Student: The site on the bacterial protein YcaC mixes charged side chains and exposed backbone with prolines and aromatic rings. How does an antibody satisfy the polar groups while covering the greasy ones?

The target sequence: MTKPYVRLDKNDAAVLLVDHQAGLLSLVRDIEPDKFKNNVLALGDLAKYFNLPTILTTSFETGPNGPLVPELKAQFPDAPYIARPGNINAWDNEDFVKAVKATGKKTVNYCRCGNRSLRGIPGAFSH

The starting antibody Fv: VH: QVQLKESGPGLVAPSQSLSITCTVSGFPLEFSAVNWVRQPPGKGLEWLGMIYQDGSTSYNSALKSRLSISKDNSKSQVFLKMNSLHTDDTARYYCARSFNNLLEYWGQGTTLTVSS VL: DIQMTQSPASLSASVGETVTITCRASGNINNDRAWYQQKQGKSPQLLVYYIGNLQDGVPSRFSGSGSGTQYSLKINSLQPEDFGSYYCQHNENGTVTFGGGTKLEIK

Tutor: We can take it one trial at a time. Structures and binding outcomes here are all computed, not measured. H: and L: mark the heavy and light chains, unprefixed residues are the target's, and numbering is sequential along each chain. The starting Fv is our working design.

Student: H:N100 hydrogen-bonds to N51 and the backbone of L52. Does H:N100R improve recognition of the target?

Tutor: No, predicted recognition worsens sharply, and no reliable pose emerges. Arginine is probably too long to reproduce the short amide's bonds, and it brings positive charge near K48.

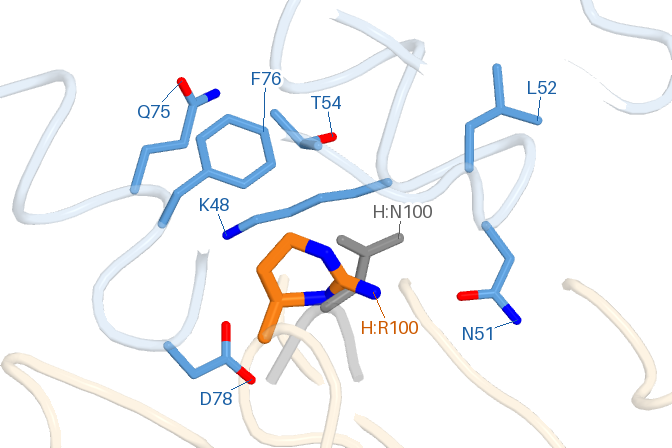
H:N100R overlaid on the working design's pose near N51 and L52, with the old side chain gray, the new one orange and target residues blue. Throughout, dashed lines are the polar contacts of just the one model drawn; only those that persist from model to model count as bonds in the text.

Student: H:Q53 rests on P80, H:F99 lies against N51, L52 and P53, and L:D32 forms a salt bridge with K48. Is binding lost with H:Q53G, H:F99L and L:D32E?

Tutor: Yes, predicted binding declines steeply, leaving no trustworthy pose. Two contact side chains shrink while a third lengthens, and we cannot tell which change matters.

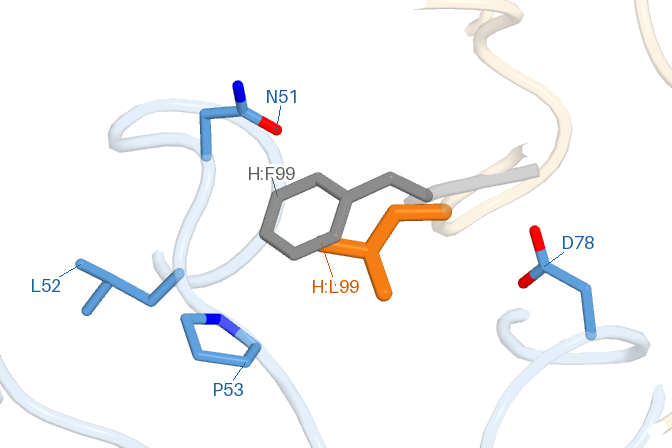
H:F99L overlaid on the working design's pose beside N51, L52, P53 and D78.

Student: H:A33 touches D78, H:F99 covers N51 through P53, and H:L102 grazes N51. Would a variant with H:A33S, H:F99Y and H:L102N be a stronger or weaker candidate?

Tutor: Weaker, the model suggests. The serine and asparagine keep their predecessors' contacts, but the tyrosine retains only P53. H:S98 also loses D78, and H:N101 loses its bond to the Q75 backbone. The heavy chain's third binding loop seems to sit less snugly, though no single mutation can be blamed.

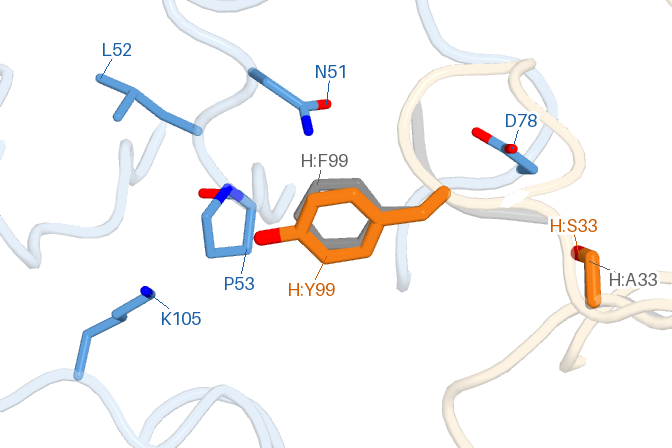
H:F99Y and H:A33S with N51, L52, P53 and D78.

Student: H:Y52 leans on P77 and D78, H:Q53 on P80, and L:Y50 on K48 and Y49. If H:Y52H, H:Q53N and L:Y50F were made, would binding suffer?

Tutor: Yes, it is predicted to suffer badly. Each substitution looks conservative, yet together they give no dependable pose, so there are no contacts to explain why.

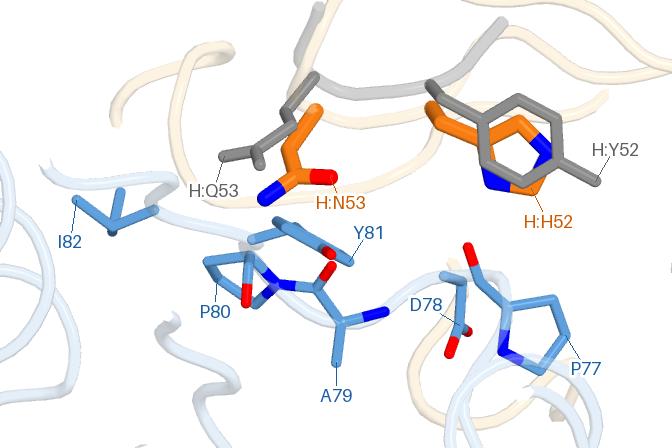
H:Q53N and H:Y52H overlaid on the working design's pose along P77 to I82.

Student: Consider H:Y52 on P77 and D78 again, L:D32 paired with K48, and L:N53, which lies against Y49 and hydrogen-bonds to its backbone. Do H:Y52L, L:D32N and L:N53S improve recognition?

Tutor: No, predicted recognition is far worse, with no convincing pose. Neutralizing the aspartate removes the charge partner of K48, a plausible cost, but the other mutations could contribute.

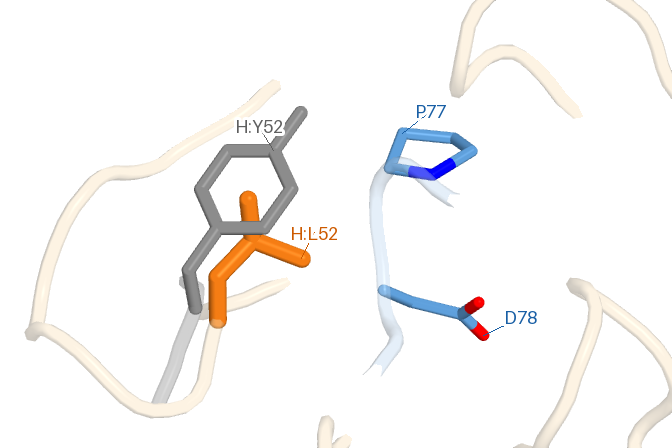
H:Y52L beside P77 and D78.

Student: Is binding lost with L:N53S alone, given the asparagine's packing and backbone bond at Y49?

Tutor: Yes, predicted binding falls steeply. Serine keeps the hydrogen bond but loses the packing, and the pose shifts. Asparagine's extra bulk apparently helps seat the light chain. This mutation might also be enough to explain the previous trial.

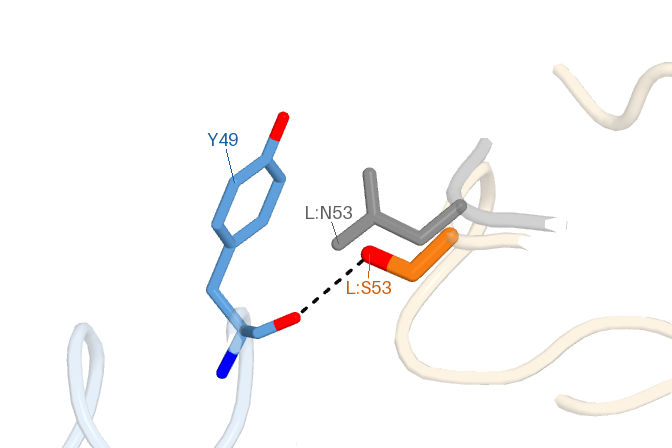
L:N53S next to the target's Y49.

Student: H:Y52 meets P77 and D78, H:F99 meets N51 through P53, and L:Y50 meets K48 and Y49. Would H:Y52H, H:F99L and L:Y50D make a stronger or weaker candidate?

Tutor: Much weaker in the prediction, which settles on no pose. Aspartate could in principle pair with K48, but three large rings are replaced at once, perhaps sacrificing too much contact surface.

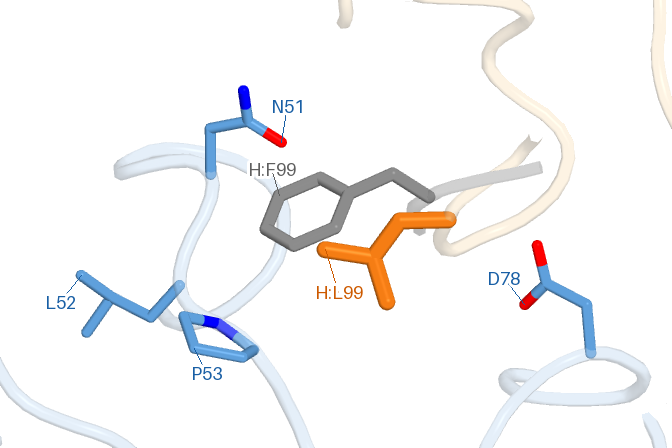
H:F99L overlaid on the working design's pose near N51, L52, P53 and D78.

Student: L:N93 only brushes A74. If L:N93G were made, would binding suffer?

Tutor: No, it is expected to hold about steady. Glycine lightly touches A74 and P77, and the H:F99 backbone gains a hydrogen bond to D78. This peripheral side chain seems to contribute little. With no clear gain, the working design stays unchanged.

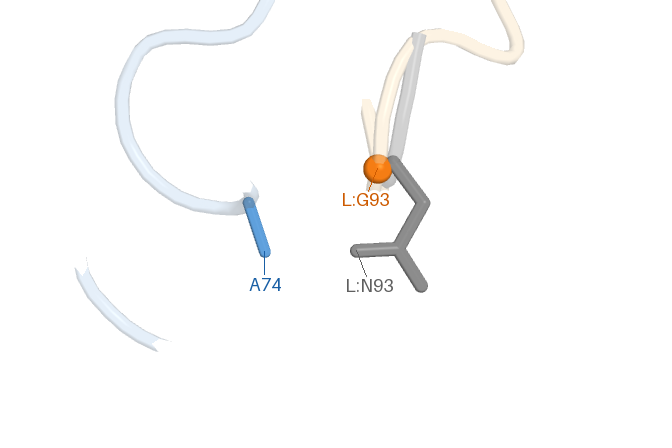
L:N93G beside A74.

Student: H:F99 spans N51, L52 and P53. Does H:F99V by itself improve recognition?

Tutor: No, computed recognition worsens greatly, and the pose is uncertain. Valine is hydrophobic too, but it is short and branches close to the backbone, so it probably cannot reach across this patch.

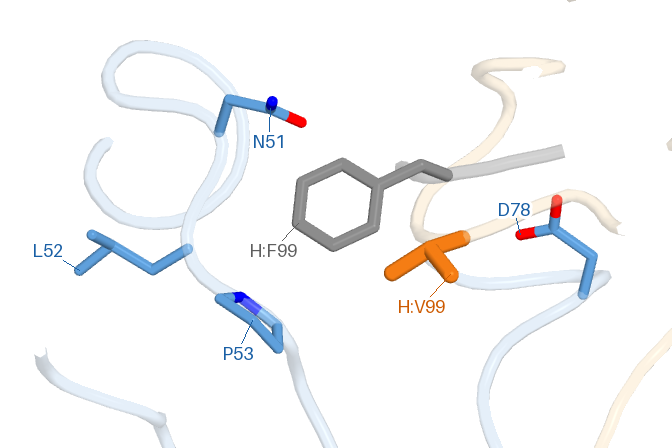
H:F99V with N51, L52, P53 and D78.

Student: H:M50 makes only glancing contact with D78. Is binding lost with H:M50Y?

Tutor: Yes, modelled binding declines sharply, without a credible pose. A rigid ring may crowd the space near P77 and D78 that flexible methionine fits. Slight contact need not mean spare room.

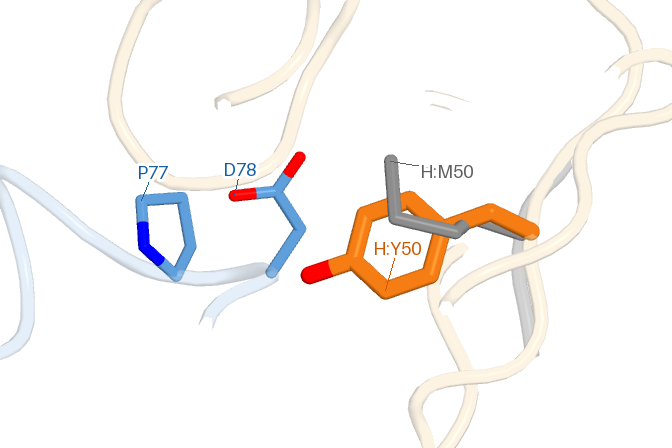
H:M50Y overlaid on the working design's pose beside P77 and D78.

Student: H:Y52 covers P77 and D78, and L:D32 pairs with K48. H:N101 touches P77, bonds to the Q75 backbone, and bonds to D78 through its own backbone. Would H:Y52A, H:N101Q and L:D32E give a stronger or weaker candidate?

Tutor: Stronger, by the prediction, so this becomes the working design. Glutamate keeps the salt bridge and also packs against K48, presumably through its extra methylene. Glutamine gives up Q75 but keeps P77 and D78, while alanine just skims P77. H:M50 now presses on D78 and H:N100 on K48, although H:S98 loses D78. The gain belongs to the combination, but it shows that the H:Y52 ring is dispensable in this setting.

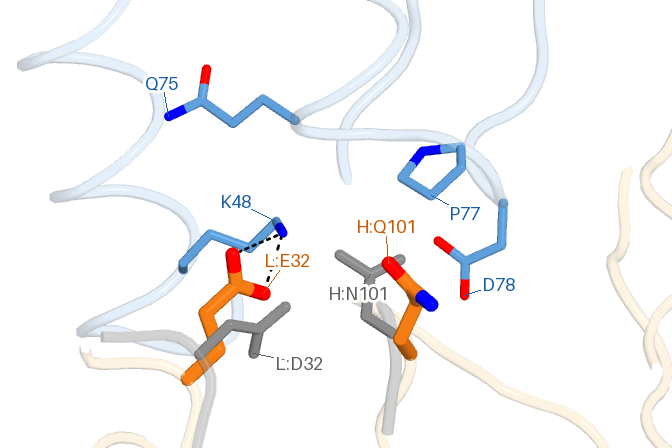
H:N101Q and L:D32E with K48, Q75, P77 and D78.

Student: H:Q101 now rests on P77, with its backbone bonded to D78. If H:Q101Y were made, would binding suffer?

Tutor: Yes, severely in the model, and no pose is well supported. Both amides fit here, so the ring is likely too bulky and may push that backbone away from D78.

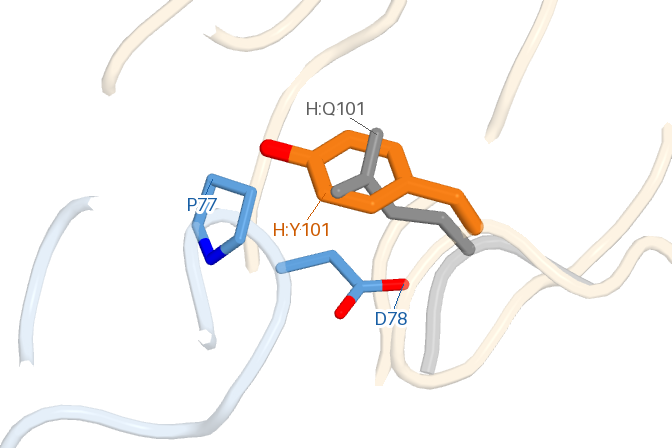
H:Q101Y overlaid on the working design's pose near P77 and D78.

Student: H:S58 has no steady contact with the target. Does H:S58Y improve recognition?

Tutor: Yes, predicted recognition improves, and the mutation joins the working design. Tyrosine reaches P77, although H:P28 loses touch with A102. Aromatic faces pair well with proline rings, and this position evidently has room for one.

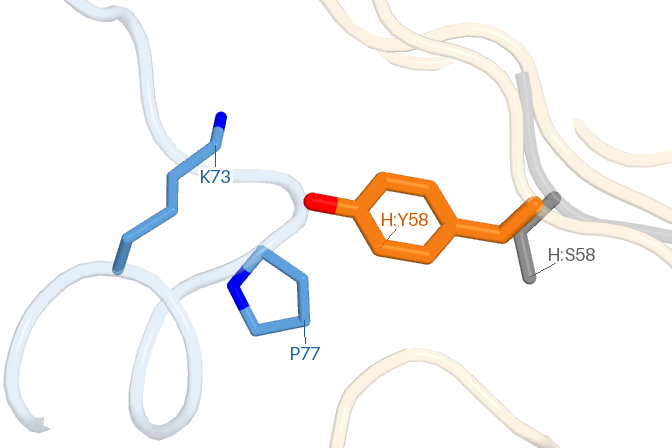
H:S58Y with K73 and P77.

Student: In this working design, H:E30 makes no lasting contact, H:Q53 touches P80 and bonds to the Y81 backbone, and H:F99 only grazes N51 and D78. Is binding lost with H:E30K, H:Q53G and H:F99L?

Tutor: No, predicted binding improves, and all three are kept. Lysine forms a salt bridge with D95, where glutamate offered a like charge. Leucine settles against N51 and P53, and glycine makes no steady contact. H:P28 regains A102, and H:F31 gains contacts with P80 and D95. H:Q53G and H:F99L fared badly alongside L:D32E earlier, so the new salt bridge or the other intervening changes probably make the difference. None of the three is tested alone.

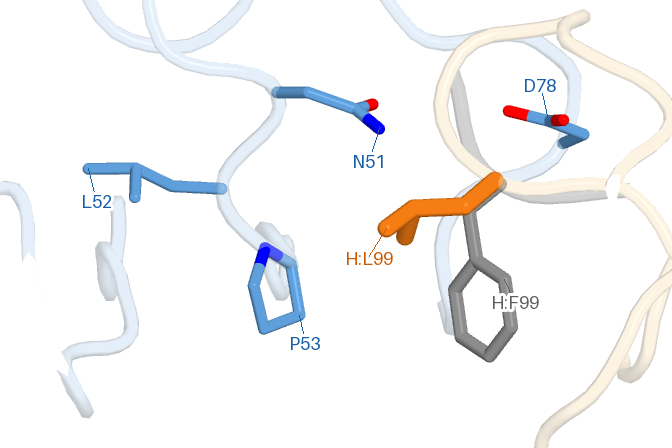
H:F99L against N51 and P53, with L52 and D78 also drawn.

Student: Which design comes out best overall?

Tutor: That last one, which is predicted to bind far better than the start and has a confidently modelled interface. It carries H:E30K, H:Y52A, H:Q53G, H:S58Y, H:F99L, H:N101Q and L:D32E.

Its sequence is: VH: QVQLKESGPGLVAPSQSLSITCTVSGFPLKFSAVNWVRQPPGKGLEWLGMIAGDGSTYYNSALKSRLSISKDNSKSQVFLKMNSLHTDDTARYYCARSLNQLLEYWGQGTTLTVSS VL: DIQMTQSPASLSASVGETVTITCRASGNINNERAWYQQKQGKSPQLLVYYIGNLQDGVPSRFSGSGSGTQYSLKINSLQPEDFGSYYCQHNENGTVTFGGGTKLEIK

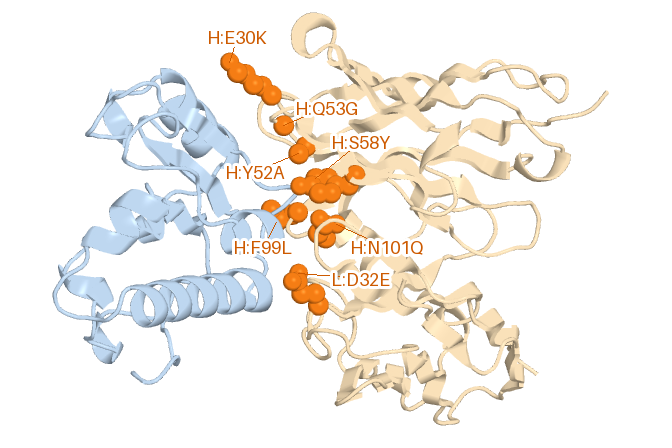
The whole final complex, with the target pale blue, the binder pale orange and side chains that differ from the start as orange spheres.

Student: So what does this target want from a binder?

Tutor: The predictions favor a compact polar center. H:N100 bonds to N51 and the L52 backbone, while the backbones of H:N100 and H:Q101, together with H:S98, hydrogen-bond to D78. Around that center, they favor complementary charges: L:E32 for K48, H:D54 for K73 and H:K30 for D95.

They also favor covering the prolines, with H:Y58 on P77, H:F31 on P80 and a sizeable hydrophobic side chain such as H:L99 on P53. On the light chain, L:Y50 and L:N53 hold the target's Y49.

They disfavor arginine at H:100, tyrosine at H:50 or H:101, and shortening H:99 to valine or L:53 to serine. Added bulk does best at H:58, where it reaches new surface, and poorly where it seems to crowd the contacts around D78.